Supplementary Note: Residue changes in a 90-residue minibinder for an NAD(P)H-binding protein from Paracoccaceae

The site considered here poses a mixed chemical problem. One part is a helix of the target that shows greasy side chains, one of them a phenylalanine, next to basic ones that carry positive charge. The other part is a loop with an exposed tryptophan, two prolines and polar backbone groups that can hydrogen bond. A binder must cover the greasy surface, offer negative charge where the target is positive, and avoid leaving polar groups without partners. The target is an NAD(P)H-binding protein from Paracoccaceae, and the sequence used may be a single domain of it. No laboratory measurement was involved: the structures and the effects on binding described here are all computational predictions.

Target sequence: MTKQNLVIFGASGNCGQWAVKSAIAQGYNVRVLIRPGSKADFPDGVEIMHGDVVDAQTVDRAVQGQGAVLSCLGIKRKSASNPWSPVVSPVDLAEQSAKNIVAAMKRHGVERVVSISAAGVAESWSQINPVMRFLVKSSNVSVAYHDLAKMEQVYKDSGLDSLALRPVTLVDGEATGDARIVERYRLSSKINRADVGHYMVEAITRKSPYSAPAEMISAT
Starting binder sequence: MSRFSGEASEAAKIAIKILEEEFEDLFEYLSSLSSGEALKLAEKAKEALKEEIEELKEENSPEAKIYLEALEPIYETIEKLIEYYRKALQ

Here is the predicted structure of the unmutated complex.
Amino acid sequence: MTKQNLVIFGASGNCGQWAVKSAIAQGYNVRVLIRPGSKADFPDGVEIMHGDVVDAQTVDRAVQGQGAVLSCLGIKRKSASNPWSPVVSPVDLAEQSAKNIVAAMKRHGVERVVSISAAGVAESWSQINPVMRFLVKSSNVSVAYHDLAKMEQVYKDSGLDSLALRPVTLVDGEATGDARIVERYRLSSKINRADVGHYMVEAITRKSPYSAPAEMISAT
Amino acid sequence: MSRFSGEASEAAKIAIKILEEEFEDLFEYLSSLSSGEALKLAEKAKEALKEEIEELKEENSPEAKIYLEALEPIYETIEKLIEYYRKALQ
Repeated sequence: MTKQNLVIFGASGNCGQWAVKSAIAQGYNVRVLIRPGSKADFPDGVEIMHGDVVDAQTVDRAVQGQGAVLSCLGIKRKSASNPWSPVVSPVDLAEQSAKNIVAAMKRHGVERVVSISAAGVAESWSQINPVMRFLVKSSNVSVAYHDLAKMEQVYKDSGLDSLALRPVTLVDGEATGDARIVERYRLSSKINRADVGHYMVEAITRKSPYSAPAEMISAT
Repeated sequence: MSRFSGEASEAAKIAIKILEEEFEDLFEYLSSLSSGEALKLAEKAKEALKEEIEELKEENSPEAKIYLEALEPIYETIEKLIEYYRKALQ
């Protein structure tokens, strides 16, 4: 029964909404935690909890009774399409939420988490091209990359069965089924947000433990 | 197939397009800031770009030369913006 239960953090975001859709299609009982005032809408049957991921008690309640965790969290900029626009969320949102999620998972005996990171985070920095490195270093995308690196370290140090997904350039579109592990983030590399969501849910069924703490993924 | 001949040419075209789009966003954001704030951001962008250009020059590969063709004009533009903002603050 708990094996069929998934809690999805960051479900109101673009990748998160696709993860919810994929989890429902695969027969999971889906719980989401969304911020008060979020206008996100979800299919009938999704269990909706309200609260903030930086509140440890809220995260603890959200993880209770769950078989696995999906996390689609990251900092917010004033304009999502403008890398230089100011950060309007806590600058450590992913790190803070990961600490709360890990604590709740250990308390409730939940072993598995799949999270979204980004191509170029931590040691994958050497795998991205110099144009992308410039764009990251010159903008507030760097704040996201530092936060995600700390998030990945929190999960890695937890002793839990954790996989961080590092997608390349995210684009909109239906799932293609083409997501795969890659060793380089090329300028032409793209992955649909729907494929990231699908890949996250598929990863829950993999043999325990995960063979690596992180995977860079692309559809092209 | 040769990564050098096909992929490098494709990468340069994509790099130029991405930089043109992101540079427009940078300009728009800079225009919303005070001259002091804009100067700080432009100097951060210059330093980040200098680091990448220096690494590409040290690598000195055919692929690196293609990226340099895309990045060096942006560096020159950023330098001109810095001069503009410094004068505006005098």

The starting binder met the target mainly through three helices. From its first helix, Leu19 lay against target Val131 and Phe134, while Glu22, Asp25, Leu26 and Tyr29 gathered around target Trp84. From its second helix, Leu41 also reached Trp84, Leu49 covered target Phe134, and Glu51 and Glu52 paired with the positive charge of target Lys137, Glu52 also pairing with target Arg133. Leu56 and, on the third helix, Tyr67 touched target Pro130. Each step below was compared with the working design, meaning the best design reached by that point.

The first step was Glu22Gln, on the first binder helix, where the glutamate lay against target Trp84 and Leu135. The variant ranked worse, and the working design was kept. Glutamine touched the same two target residues, so the contacts do not explain the loss; the swap removed a negative charge while leaving size nearly unchanged.

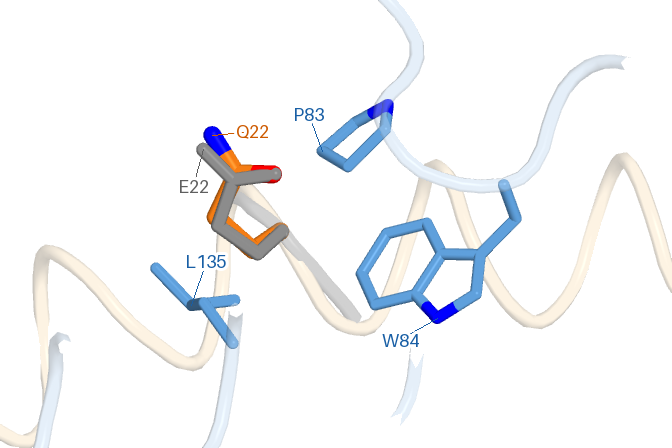
Close-up of Glu22Gln with target Pro83, Trp84 and Leu135; the old side chain is gray, the new one orange and the target blue. Dashes in these pictures mark polar contacts in a single prediction; only those that persist from model to model count as bonds in the text.

The next step was Ala48Gly, on the second helix, where the alanine methyl sat against target Lys137 and Ser138. The change was predicted to be harmful, and the working design stayed as it was. Glycine kept only a faint touch on those residues, and the salt bridge from binder Glu52 to target Lys137 disappeared, along with contacts from Asp25 and Tyr29. The missing methyl group probably left this spot underfilled.

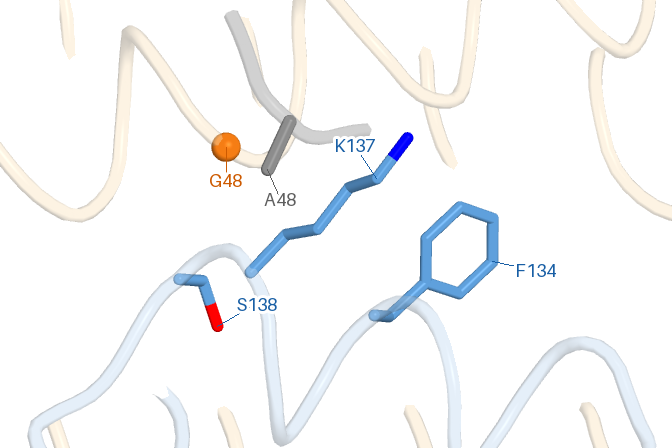
Close-up of Ala48Gly with target Phe134, Lys137 and Ser138.

Glu52Gly followed, also on the second helix. The glutamate had lain along target Pro130, Arg133 and Phe134 and formed salt bridges with target Arg133 and Lys137. The variant ranked far worse and was not carried forward. Its placement on the target could not be predicted with confidence, so no new contacts can be described. The likely reason is that glycine offers no negative charge to two basic target residues.

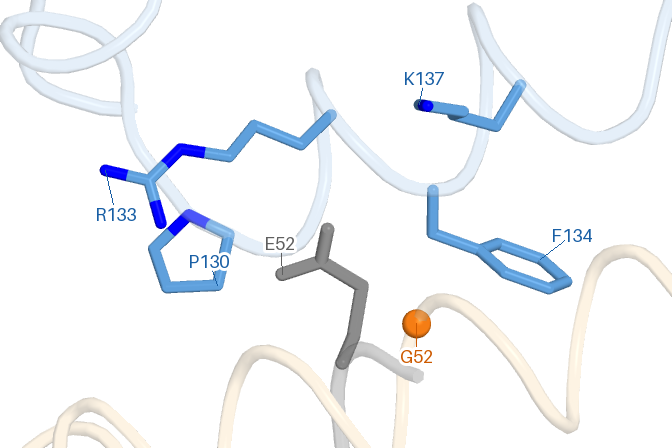
Close-up of Glu52Gly with target Pro130, Arg133, Phe134 and Lys137.

Position 48 was then changed in the other direction, with Ala48Met replacing the small side chain that rested on target Lys137 and Ser138. This was predicted to destabilize the complex strongly, and the working design was retained. The model gave no dependable placement for the variant. Methionine is much longer than alanine, and it may have been too large for the space.

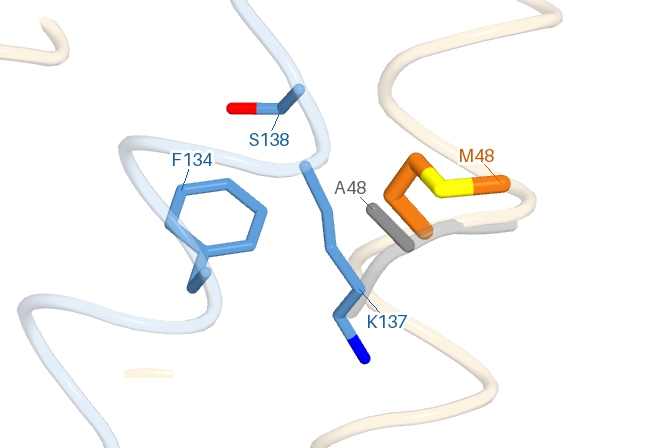
Close-up of Ala48Met with target Phe134, Lys137 and Ser138.

In Ile18Leu, on the first helix, the original isoleucine only grazed target Val131, Leu135 and Leu187. The variant nevertheless ranked far worse, and isoleucine was kept. No reliable bound arrangement was predicted. The two side chains have the same atoms in a different branching pattern, and the recorded contacts do not explain so large an effect.

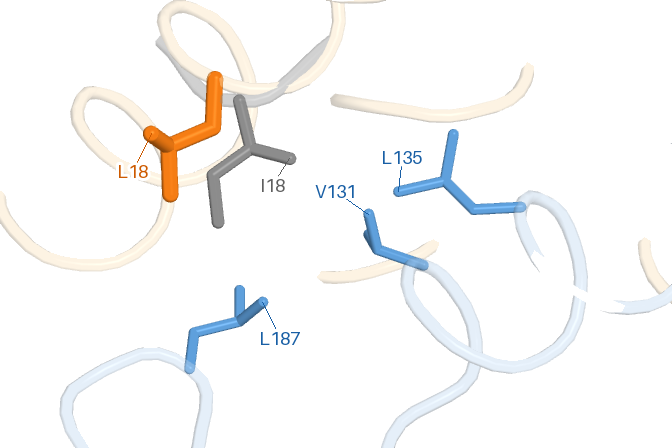
Close-up of Ile18Leu, laid onto the earlier design's pose, with target Val131, Leu135 and Leu187.

Leu41Tyr changed a second-helix leucine that rested on target Trp84. The tyrosine variant ranked worse, so the working design did not change. The new side chain held no lasting contact with the target, and Tyr29 of the binder lost its contact with target Ser85. Tyrosine is larger and more polar than leucine, and it probably did not fit the greasy spot beside the tryptophan.

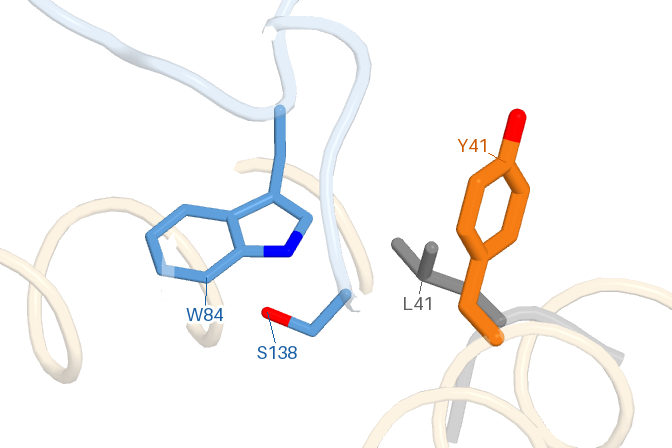
Close-up of Leu41Tyr with target Trp84 and Ser138.

Asp25Asn came next, on the first helix, where the aspartate lay against target Trp84. The change was predicted to be helpful, and Asn25 entered the working design. The asparagine side chain hydrogen bonded to the backbone of target Ser81, the binder's own backbone at this position hydrogen bonded to target Asn82, and the residue touched both Asn82 and Trp84. A neutral amide can both donate and accept hydrogen bonds, which probably suits this polar loop better than a negative charge.

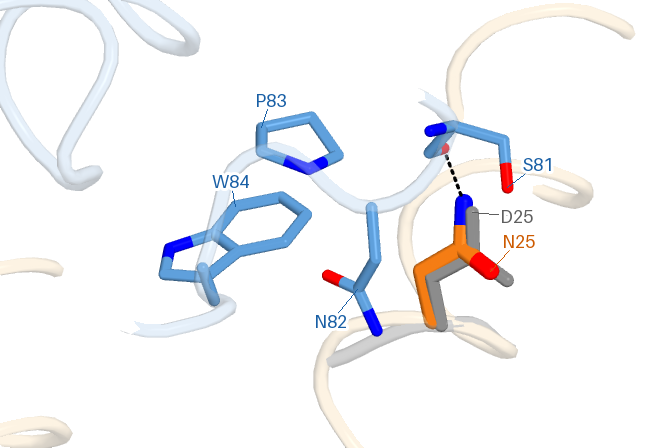
Close-up of Asp25Asn with target Ser81, Asn82, Pro83 and Trp84.

Glu51Phe replaced a second-helix glutamate that formed a salt bridge with target Lys137. The variant ranked far worse, and glutamate stayed. Phenylalanine only brushed the lysine, and Glu52 lost its packing contact with the same residue, although binder Lys44 gained one with target Ser138. The simplest inference is that the lysine lost a negatively charged partner and received an uncharged ring instead.

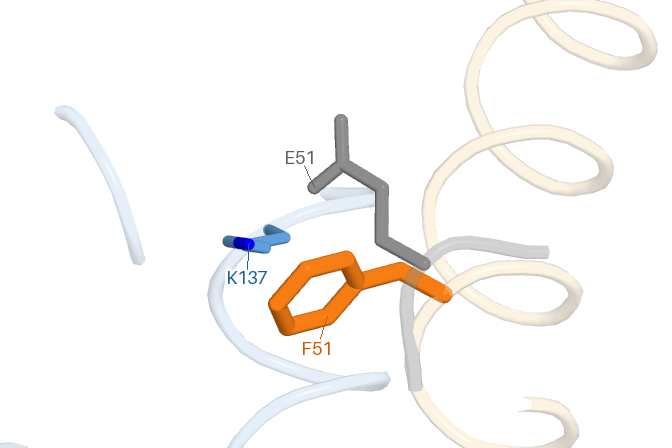
Close-up of Glu51Phe with target Lys137.

Asn25Gly tested the newly adopted asparagine, which hydrogen bonded to target Ser81 and Asn82 and touched Asn82 and Trp84. Removing its side chain was predicted to be severely harmful, so Asn25 remained. The hydrogen bond from the binder's backbone to target Asn82 survived, but the side chain's bond to Ser81 and the packing were gone. New contacts from Ala15 to target Leu187 and from Glu52 to target Pro130 did not make up for this. The amide side chain itself therefore seems to matter.

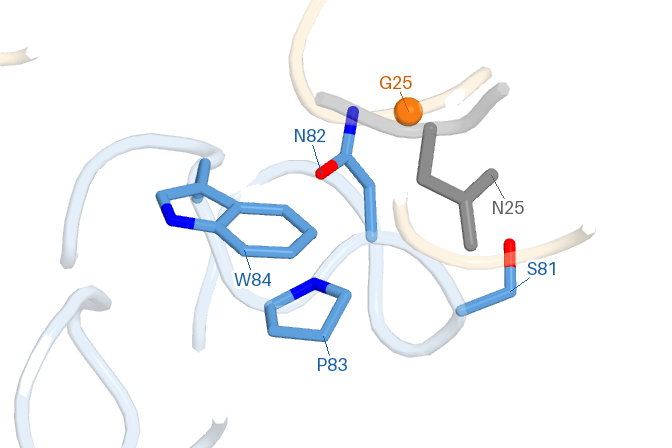
Close-up of Asn25Gly with target Ser81, Asn82, Pro83 and Trp84.

Leu19Phe changed the first-helix leucine that lay against target Val131 and Phe134. It ranked far worse, and leucine was kept. The phenylalanine still met the same two target residues, so a list of contacts does not reveal the problem. Its larger, flatter ring may have fitted poorly where leucine had been.

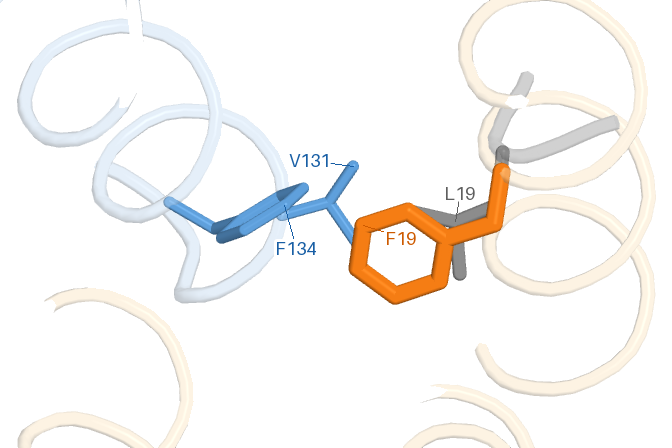
Close-up of Leu19Phe with target Val131 and Phe134.

Two changes were then made together, Ala15Arg/Leu41Met. Ala15, on the first helix, had lightly touched target Val131 and Leu187, and Leu41, on the second, had rested on target Trp84. The pair was predicted to destabilize the complex strongly, and neither change was kept. No trustworthy placement emerged for either side chain. A long, charged arginine beside greasy target residues is a plausible source of trouble, but the two effects cannot be separated.

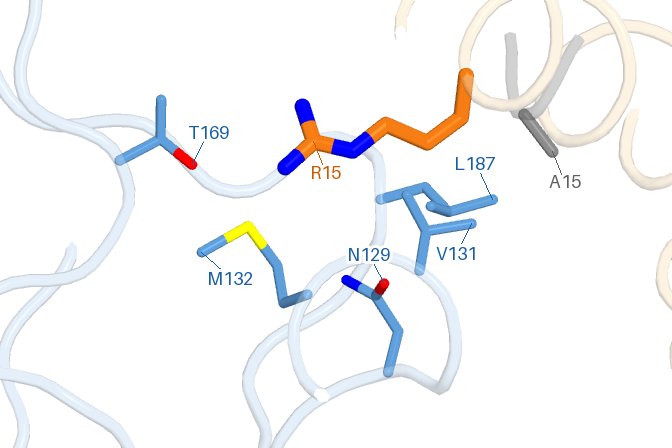
Close-up of Ala15Arg with target Asn129, Val131, Met132, Thr169 and Leu187.

Ala45Leu enlarged a second-helix alanine that made only slight contact with target Phe134 and Ser138. The variant ranked worse, and alanine stayed in the working design. This happened even though leucine made fuller contact with Phe134 and Ser138 and also reached target Trp84. More contact was not enough here; the extra bulk may have carried a cost that the contacts do not show.

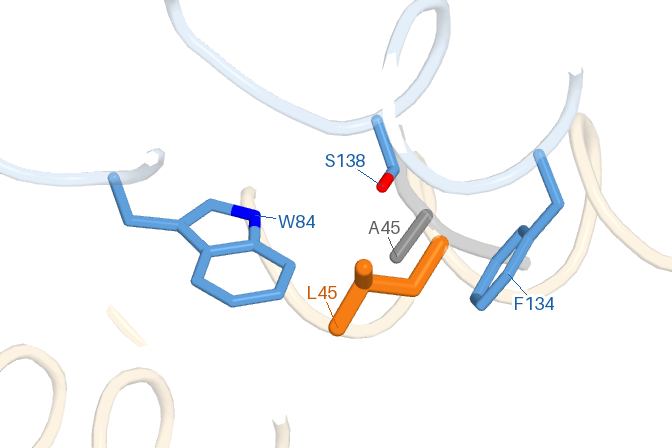
Close-up of Ala45Leu with target Trp84, Phe134 and Ser138.

Leu49Trp altered the second-helix leucine that covered target Phe134. It was predicted to be strongly harmful and was not adopted. Tryptophan still lay against Phe134, and binder Glu55 even gained a salt bridge with target Lys137. The likeliest difficulty is size, since tryptophan is far bulkier than leucine.

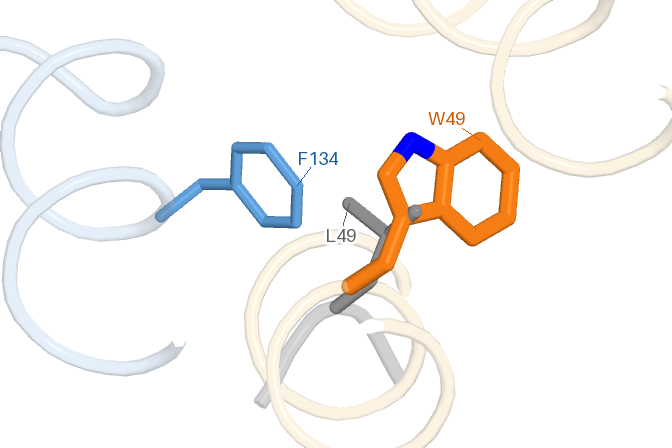
Close-up of Leu49Trp with target Phe134.

Leu19Tyr returned to the leucine in contact with target Val131 and Phe134. The variant ranked far worse, so Leu19 was again retained. This time the model could not place the variant with confidence. Like phenylalanine, tyrosine brings a larger ring than this position seems to accept.

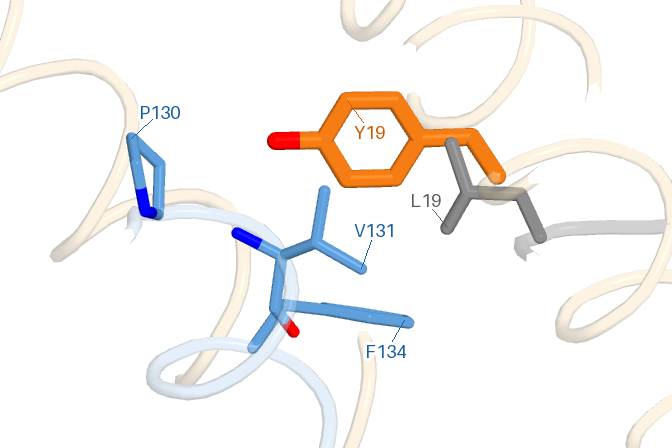
Close-up of Leu19Tyr with target Pro130, Val131 and Phe134.

Leu71Phe concerned the third helix, where the leucine had only a light touch on target Pro130 and Val131. The change was predicted to stabilize the complex, and Phe71 joined the working design. The phenylalanine settled firmly against the same two target residues, and binder Glu63 formed a salt bridge with target Arg184. The larger aromatic surface probably covered the greasy patch better than leucine.

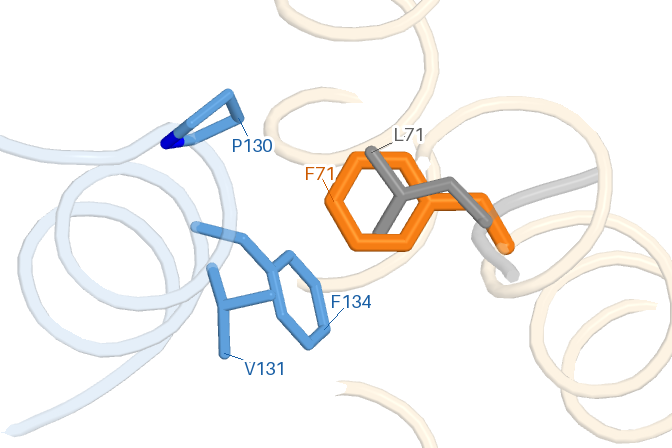
Close-up of Leu71Phe with target Pro130, Val131 and Phe134.

The paired step Asn25Leu/Phe71Ile altered both adopted residues. Asn25 was hydrogen bonding to target Ser81 and Asn82 and touching Asn82, Pro83 and Trp84; Phe71 was covering target Pro130 and Val131. The double variant ranked far worse, and both original residues were kept. Leucine still touched Asn82 and Trp84 but made neither hydrogen bond, while isoleucine held no lasting contact. The Glu63 salt bridge to Arg184 was also lost, though Glu55 gained one with target Arg133. Lost polar and greasy contacts could both have contributed, in unknown shares.

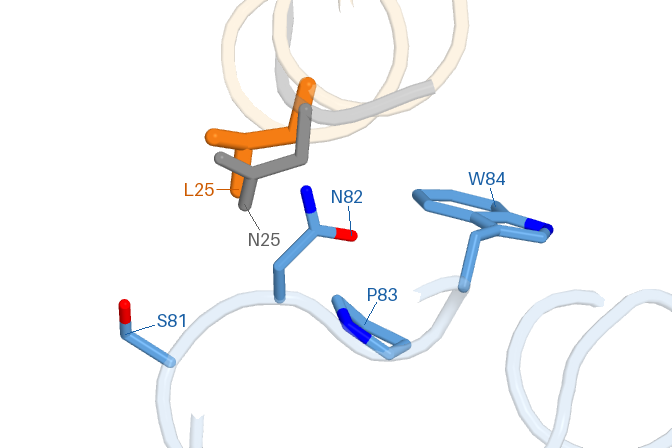
Close-up of Asn25Leu with target Ser81, Asn82, Pro83 and Trp84.

Glu51Asp shortened the side chain that formed a salt bridge with target Lys137 while keeping its negative charge. The change was predicted to be harmless, with a rank about equal to that of the working design, which was left unaltered. Aspartate kept the salt bridge, although Glu52 lost its packing contact with the same lysine. Retained charge probably explains the small effect.

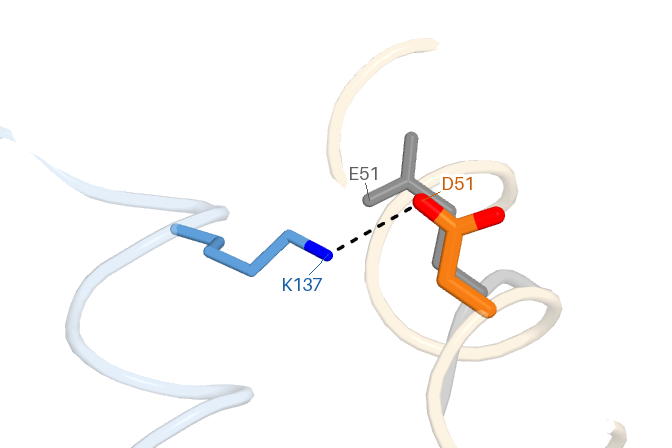
Close-up of Glu51Asp with target Lys137.

Ala45Val/Ile74Phe combined a second-helix change with one on the third helix. Ala45 had lightly touched target Phe134 and Ser138, whereas Ile74 had no lasting contact with the target. The pair ranked better, and both changes were carried forward. Val45 now lay against Phe134, while Phe74 still made no lasting contact. The added greasy surface of valine may have helped, but the contribution of Phe74 is unknown and the credit cannot be divided.

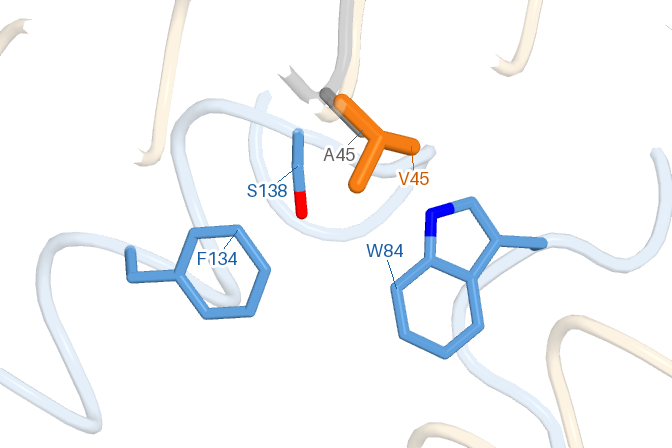
Close-up of Ala45Val with target Trp84, Phe134 and Ser138.

The best design overall was this last one, which carries Asp25Asn, Leu71Phe, Ala45Val and Ile74Phe. It ranked far better than the starting binder, and its interface was predicted with confidence.

Final binder sequence: MSRFSGEASEAAKIAIKILEEEFENLFEYLSSLSSGEALKLAEKVKEALKEEIEELKEENSPEAKIYLEAFEPFYETIEKLIEYYRKALQ

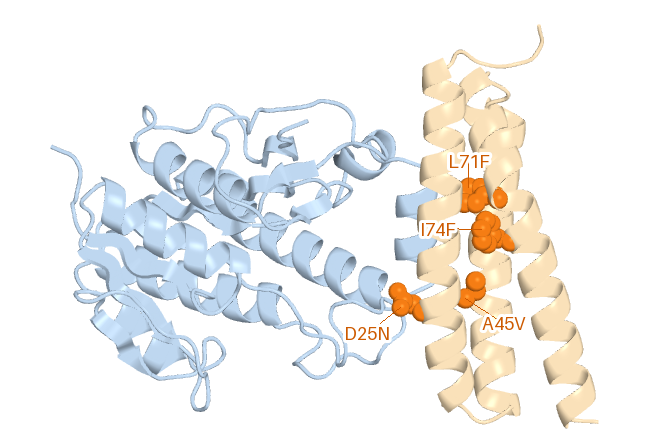
The whole final complex, with the target in pale blue, the binder in pale orange and the side chains that differ from the start shown as orange spheres.

Taken together, the predictions favor a binder that matches each part of this site with its own kind of side chain. Facing the target's loop, position 25 favors asparagine: aspartate ranked lower and glycine much lower, while leucine failed only in a paired change. Close by, Glu22 was preferred to glutamine for reasons the contacts do not show, and Leu41 was preferred to tyrosine beside target Trp84.

Over target Val131 and Phe134, the predictions favor leucine at positions 19 and 49 and warn against larger aromatic rings there. Isoleucine at 18 was strongly preferred to leucine, without a clear cause. An aromatic ring was favored at position 71, where phenylalanine covered target Pro130 and Val131 better than leucine. Aromatic residues are thus neither good nor bad for this target in general; the position decides.

Near target Lys137 and Ser138, alanine at 48 was favored over both glycine and methionine, which points to a small but not absent side chain. At 45, leucine was disfavored and valine appeared only in a favorable pair, so a modest side chain looks reasonable but is not proven. Negative charge is favored opposite the target's basic residues: at 51 either glutamate or aspartate served, while phenylalanine did not, and at 52 glutamate was strongly preferred to glycine. Leu26, Leu56 and Tyr67 also touch the target in the final model, but they were never varied, so their importance remains untested.